# Side-chain replacements in a minibinder for a bacterial transcriptional regulator

The starting design was a 94-residue helical minibinder that lay against a bacterial transcriptional regulator through its second helix, its third helix and the loop between them.

Target sequence: MPVRNNLIGLLEKKGKSLYWLAQETGISYPTLHKISKNETDSIKFSILELICKVLECRLEEFLEIKE

Starting binder sequence: MSEEEREIRRYLRKARRAFELAERNRGNEDLFNYYMEQLAAYALKALEIHNKETGGKMTEESRVFDDLIGAVQNNQDDPEKVRRDLELLLEMFD

Predicted complex (target, then binder):
Amino acid sequence: MPVRNNLIGLLEKKGKSLYWLAQETGISYPTLHKISKNETDSIKFSILELICKVLECRLEEFLEIKE
Amino acid sequence: MSEEEREIRRYLRKARRAFELAERNRGNEDLFNYYMEQLAAYALKALEIHNKETGGKMTEESRVFDDLIGAVQNNQDDPEKVRRDLELLLEMFD
């Protein structure tokens, strides 16, 4: 059962670009791009914390477990 | 055309030139990688200006920038896709 993220959906809701998120979080643009495409097997807890803090979202809004 | 849009176009033309040089050198791994890195660098400079001018808003242009730069930086280099995105960006900025 794959875990996926809703990064693009959250950015769309906030009206902010992926590049903006890179600038606000300090996470590299290539890393965020791979995350946005769900092309990684893992995400560091520090990265999850930064993303959710800047986007002001809950973890369950960012990560999905498809049932 | 604003000064910022003119500067964005200037960087996009440099990115297109770098792409053309990369394509002409596909048989030389070192030169190809050098020009693809230049492509990404120029596209990022254009995106930086756009991001500053828009306050970081998600725009149609930012989506195309993301697609282009992400493909190049993650070694997902479909040359038709790169060319299409570059031409689309140049058209979007006049």
């Amino acid at each position: 059962m794959p875990v996926r993220n809703n990064l693009i959906g959250l950015l769309e809701k906030k009206g902010k670009s992926l590049y903006w998120l890179a600038q606000e979080t300090g996470i590299s643009y290539p890393t965020l791009h791979k995350i946005s495409k769900n092309e990684t097997d893992s995400i560091k807890f520090s990265i999850l914390e930064l993303i959710c803090k800047v986007l002001e979202c809950r973890l369950e809004e960012f990560l999905e477990i498809k049932e | 055309m604003s000064e910022e849009e003119r500067e964005i176009r200037r960087y996009l033309r440099k990115a297109r030139r770098a792409f053309e040089l990369a394509e002409r050198n596909r048989g030389n791994e070192d030169l190809f990688n050098y020009y693809m890195e230049q492509l990404a660098a120029y596209a990022l400079k254009a995106l930086e200006i756009h991001n500053k001018e828009t306050g970081g808003k998600m725009t149609e242009e930012s989506r195309v920038f993301d697609d282009l730069i992400g493909a190049v930086q993650n070694n997902q280099d479909d040359p038709e896709k790169v060319r299409r995105d570059l031409e689309l960006l140049l058209e979007m900025f006049d």

On binder helix 2, Leu47 and Asn51 rested against target Tyr19. The binder loop made backbone hydrogen bonds to target Gly15, Lys16 and Ser17, while its Met58 lay against target Leu11, Glu12 and Lys16. On helix 3, binder Arg63 formed a salt bridge with target Glu12, and the following turns ran past target Tyr29, Pro30, His33 and Lys34.

All structures and outcomes here come from computation, not measurement. Each design was made from, and compared with, the best one so far, called the parent sequence. Residues belong to the binder unless marked as the target's.

## Helix 3 and its surroundings

D66Y was predicted to be severely damaging. Asp66 had touched target Leu18 and hydrogen-bonded to target Tyr29 and, through its backbone, target His33. The variant could not be placed reliably, suggesting that a bulky ring could not stand in for the short carboxylate.

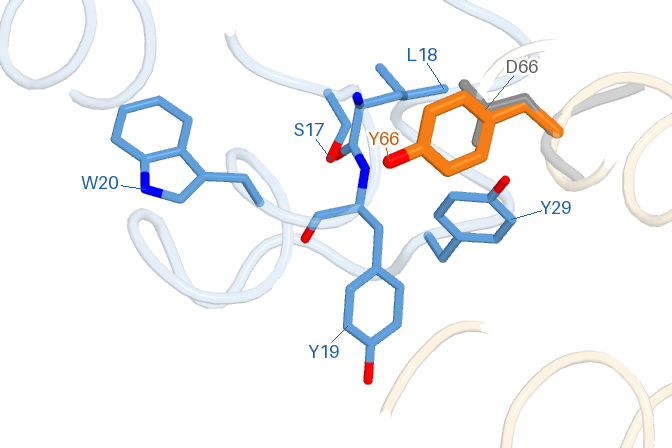
D66Y on the earlier pose near target Leu18 and Tyr29, with the old side chain gray, the new one orange and target residues blue. Throughout, dashed lines are the polar contacts of just the one model drawn; only those that persist from model to model count as bonds in the text.

Predicted affinity decreased with L44F/F65L/Q73N. Leu44 and Phe65 had only grazed target Tyr29, while Gln73 had rested on target Pro30. No dependable binding arrangement emerged, and the loss could not be assigned to one replacement.

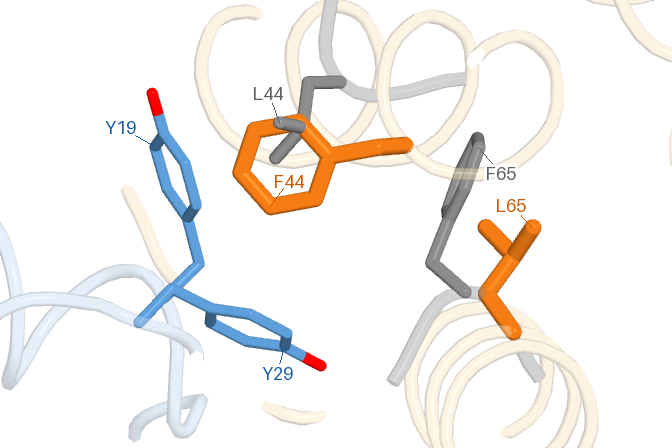
L44F and F65L beside target Tyr19 and Tyr29.

K57Y/N74I was predicted to be damaging. Tyr57 leaned on target Lys16, which Lys57 had scarcely reached, and Ile74 added target His33 to the existing contact with target Lys34. These gains did not explain the decrease.

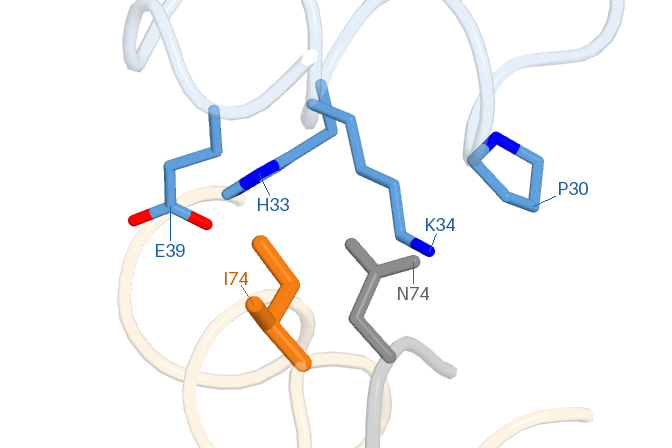
N74I near target His33 and Lys34.

D66L decreased predicted affinity. The binder adopted a different pose, with Leu66 against target Leu59 and Ile65. Leucine resembles aspartate in size but has no hydrogen-bonding side chain, so polarity probably mattered at the original site.

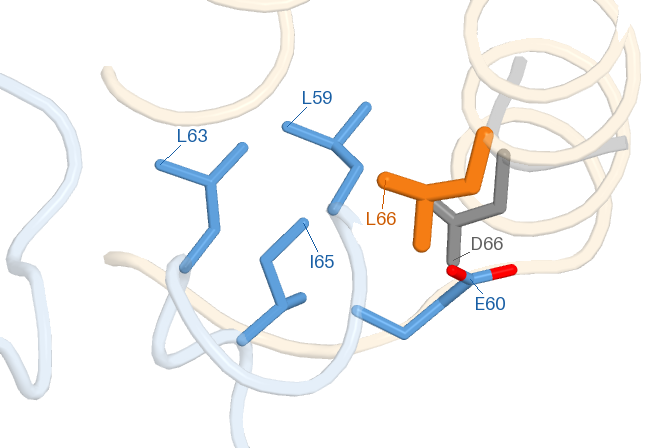
D66L near target Leu59 and Ile65, with the old binder laid onto the new pose.

D67W/N74W/Q76H was predicted to be tolerated. Trp67 found no stable partner, Trp74 kept the contact with target Lys34, and His76 lost the hydrogen bond to target Glu39. This edge of the interface appeared permissive, but the replacements were not kept.

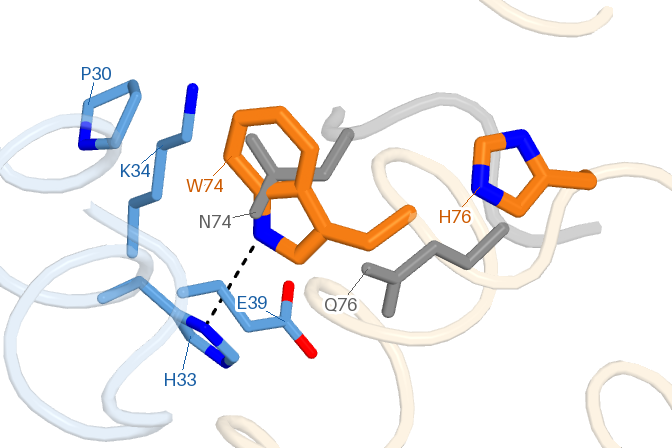
N74W and Q76H near target Lys34 and Glu39, with the old binder laid onto the new pose.

For M58T/I69L/Q76H, predicted affinity decreased. Thr58 hydrogen-bonded to the target backbone but gave up methionine's packing against target Leu11, Glu12 and Lys16. Leu69 stayed on target Tyr29, and His76 again lost the bond to target Glu39. The missing loop packing was a plausible cause, though it was not isolated.

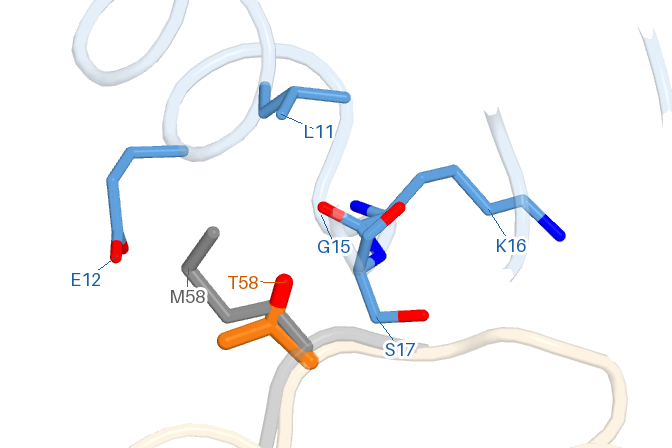
M58T beside target Leu11, Glu12 and Lys16.

I69L alone was predicted to be advantageous, and this design became the parent sequence. Like isoleucine, leucine lay against target Tyr29. Elsewhere, Glu48 met target Tyr19 and Asn51 hydrogen-bonded to target Ser17 and Gln23, while Asn74 left target Lys34. The same gains had appeared earlier without benefit, so leucine's different branching may simply have fitted the ring better.

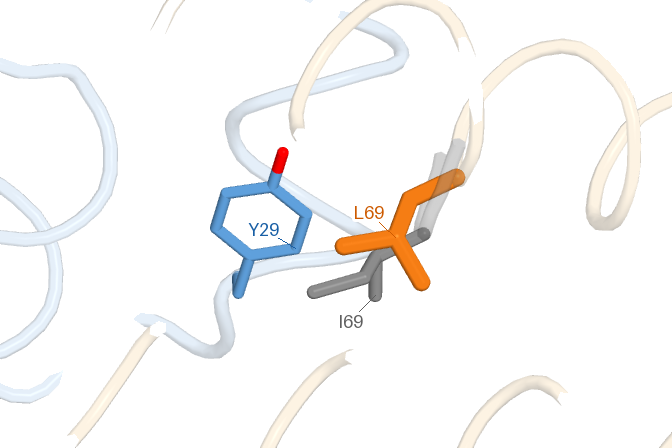
I69L against target Tyr29.

D66F/L69F caused a large decrease in predicted affinity and left no reliable pose. Phe66 could not supply aspartate's hydrogen bond to target Tyr29, consistent with the earlier replacements there, although Phe69 might also have crowded that tyrosine.

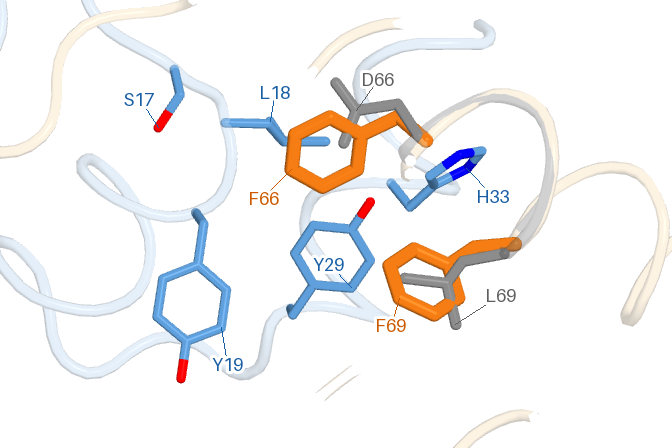
D66F and L69F on the earlier pose, near target Leu18, Tyr29 and His33.

## Helix 2 and the connecting loop

E48G/M58L/F93Y was predicted to be strongly damaging, and the binder's position became uncertain. Glycine removed the side chain that had met target Tyr19 and may have destabilized helix 2. Met58 had anchored the loop, whereas Phe93 had made no lasting target contact; the effects could not be separated.

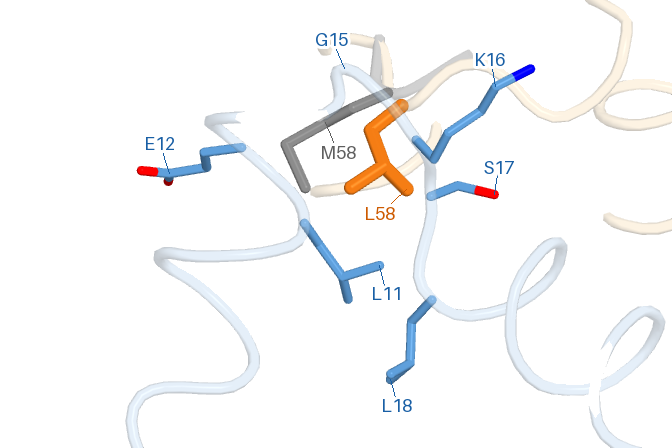
M58L on the earlier pose, near target Leu11, Glu12 and Lys16.

With L44M/M58L, predicted affinity increased, and both replacements entered the parent sequence. Leu44 had rested on target Tyr29, whereas the longer, flexible Met44 reached target Tyr19 as well. Leu58 lost target Leu11 but preserved the other contacts of that position. The wider reach of Met44 offered a possible explanation, and M58L now seemed unlikely to have caused the previous loss alone.

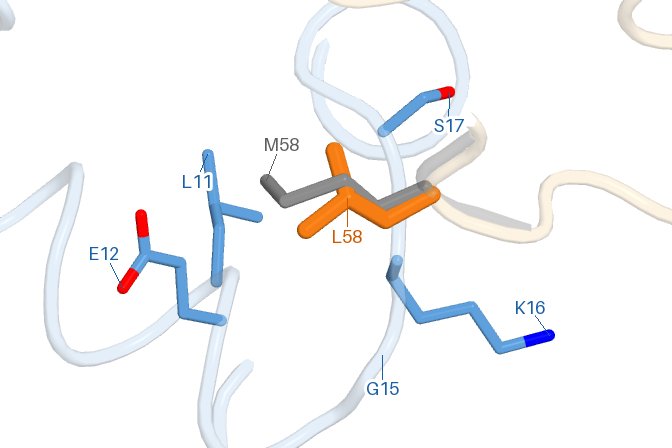
M58L beside target Glu12, Gly15 and Lys16.

K57R/S62T was predicted to be tolerated and was not carried forward. Arg57, like lysine, only brushed the target loop. Thr62 sat more closely against target Ser17 than serine had, without evident benefit.

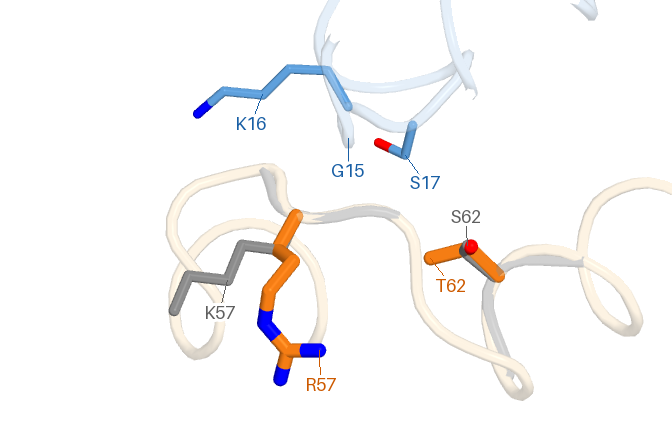
K57R and S62T near target Gly15, Lys16 and Ser17.

Predicted affinity decreased sharply with E48K/N51Q/L58Q, for which no trustworthy pose was found. The design reversed a charge beside target Tyr19, lengthened the amide that bonded to target Ser17 and Gln23, and made the loop's hydrophobic anchor polar. Any of these could have contributed.

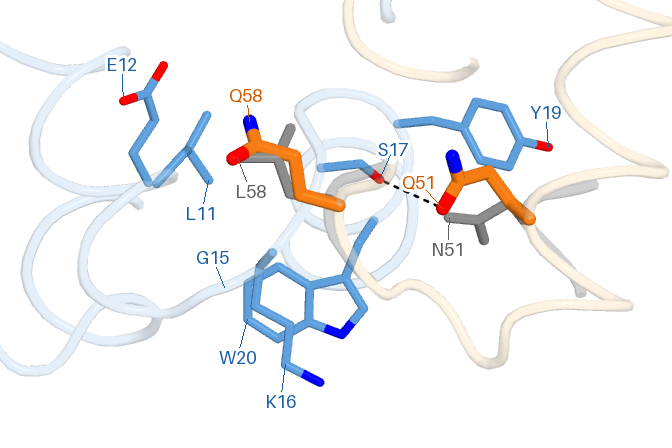
L58Q and N51Q near target Glu12, Ser17 and Tyr19.

## The surface around target Pro30, and the loop anchor

K57R/Q73Y left predicted affinity about the same. Tyr73 covered target Tyr29 and Pro30, where glutamine had met only the proline, and Arg57 remained peripheral.

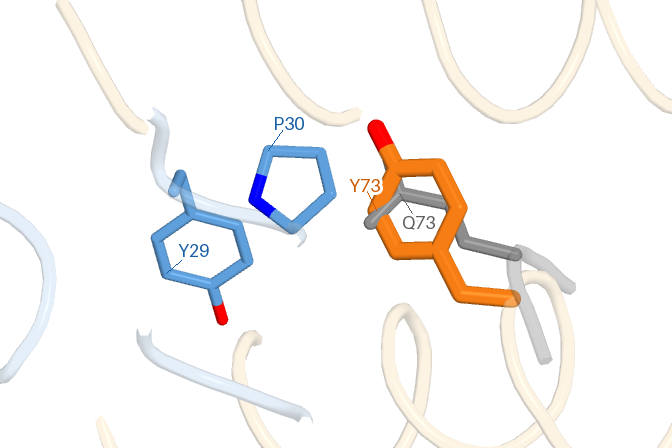
Q73Y beside target Tyr29 and Pro30.

Q73Y alone was predicted to be tolerated. The ring made the same contacts, and Asn74 gained a hydrogen bond to target His33. The added contacts brought no clear advantage, and neither Tyr73 design replaced the parent sequence.

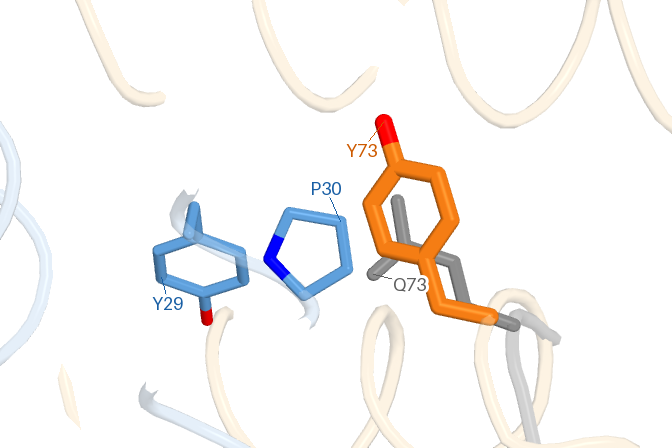
Q73Y with target Tyr29 and Pro30.

M44L/Q73Y/K81R was predicted to be damaging. Leu44 still touched target Tyr19 and Tyr29, and Tyr73 extended to target His33, but Arg81 brought a positive charge near target Lys37. Asn51 lost its bond to target Ser17, and Asp66 lost target Leu18 and His33. Since Q73Y alone had been neutral, charge repulsion or the removal of methionine seemed the likelier cause.

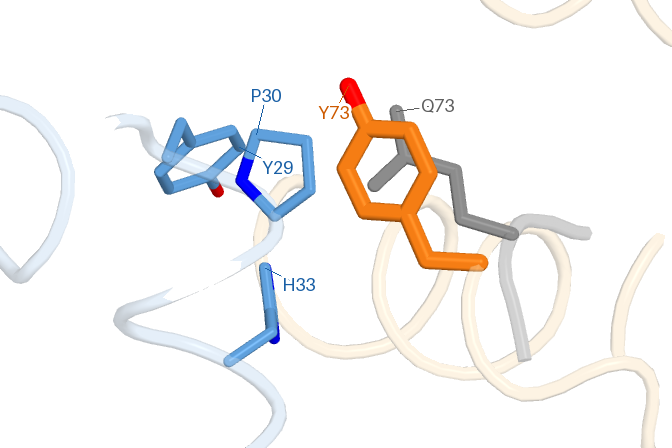
Q73Y near target Tyr29, Pro30 and His33.

L58F/S62T/F65W greatly decreased predicted affinity. Phe58 retained leucine's contacts, Thr62 met target Ser17, and Trp65, like phenylalanine, hardly reached target Tyr29. The contacts did not account for the loss, though the larger rings may have strained the binder's own packing.

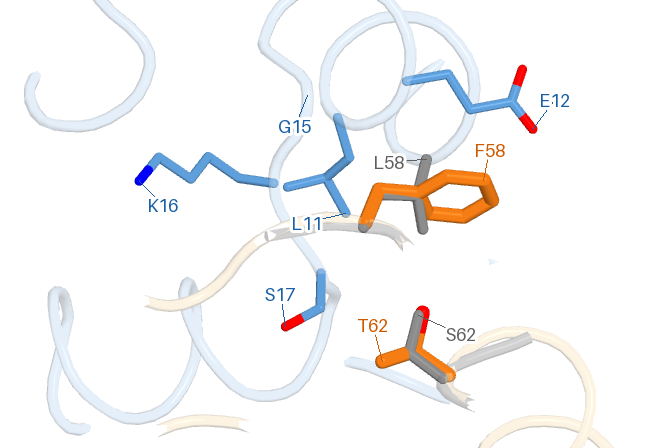
L58F and S62T near target Glu12, Lys16 and Ser17.

L58M/L69W/Q73E was predicted to be advantageous and became the parent sequence. Met58 regained target Leu11. The broad indole of Trp69 spanned target Tyr29, Pro30 and His33, where leucine had met only the tyrosine. Glu73 traded packing on target Pro30 for a salt bridge with target Lys34, despite lying near the like-charged target Glu39. No single replacement could be credited.

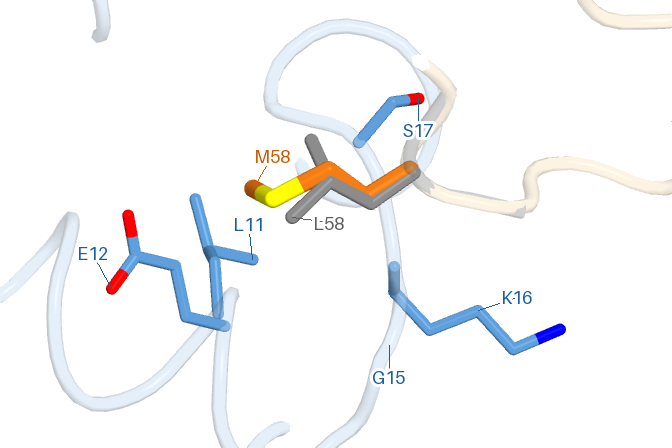
L58M beside target Leu11, Glu12, Gly15 and Lys16.

K57R was predicted to be tolerated and was not retained. Arginine again only skimmed the target loop. The salt bridge from Glu73 to target Lys34 disappeared at no clear cost, suggesting that it was not essential.

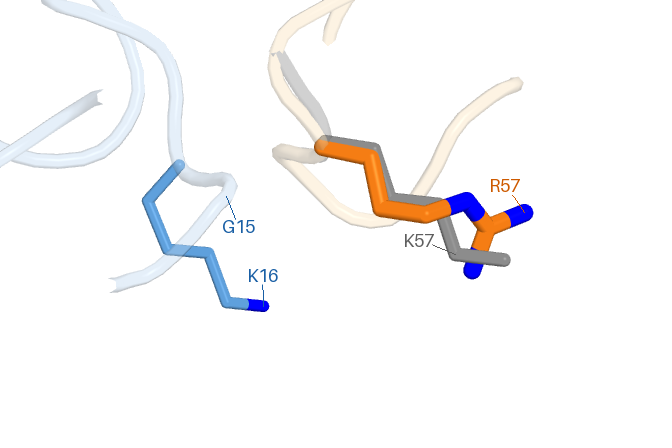
K57R near target Gly15 and Lys16.

## The interface as a whole

The best design carried L44M/L69W/Q73E relative to the start, with position 58 restored to methionine. Its predicted affinity was far higher than that of the starting design, and its interface was modelled with confidence.

Best binder sequence: MSEEEREIRRYLRKARRAFELAERNRGNEDLFNYYMEQLAAYAMKALEIHNKETGGKMTEESRVFDDLWGAVENNQDDPEKVRRDLELLLEMFD

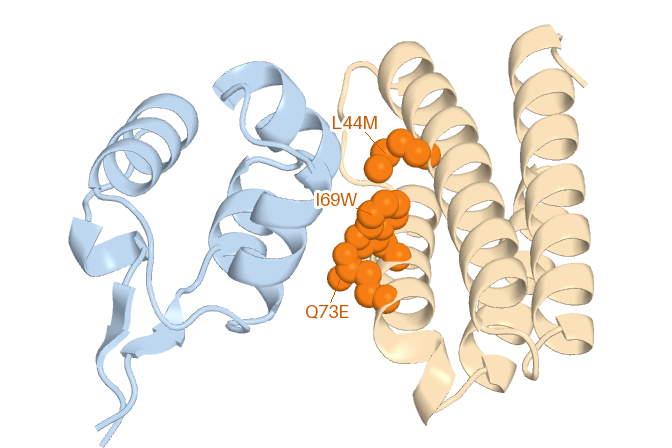
The whole complex, with the target pale blue, the binder pale orange and side chains that differ from the start as orange spheres.

The predictions favored hydrophobic cover for target Tyr19 and Tyr29, supplied by Met44 and Leu47, with Trp69 extending it over target Pro30 and His33. They also favored short polar side chains beside this patch: Asn51 for target Ser17 and Gln23, and especially Asp66 for target Tyr29. In the loop, the preferred designs kept the backbone hydrogen bonds and had methionine or leucine at position 58, with nearby Arg63 paired to target Glu12. Position 73 accepted glutamine, tyrosine or glutamate, and position 57 lysine or arginine.

The predictions argued most directly against aromatic or aliphatic replacements for Asp66. Combined replacements gave weaker grounds for avoiding polar or aromatic residues at position 58, glycine or lysine at position 48, and a positive charge close to target Lys37. Added contacts at the rim did not by themselves increase predicted affinity.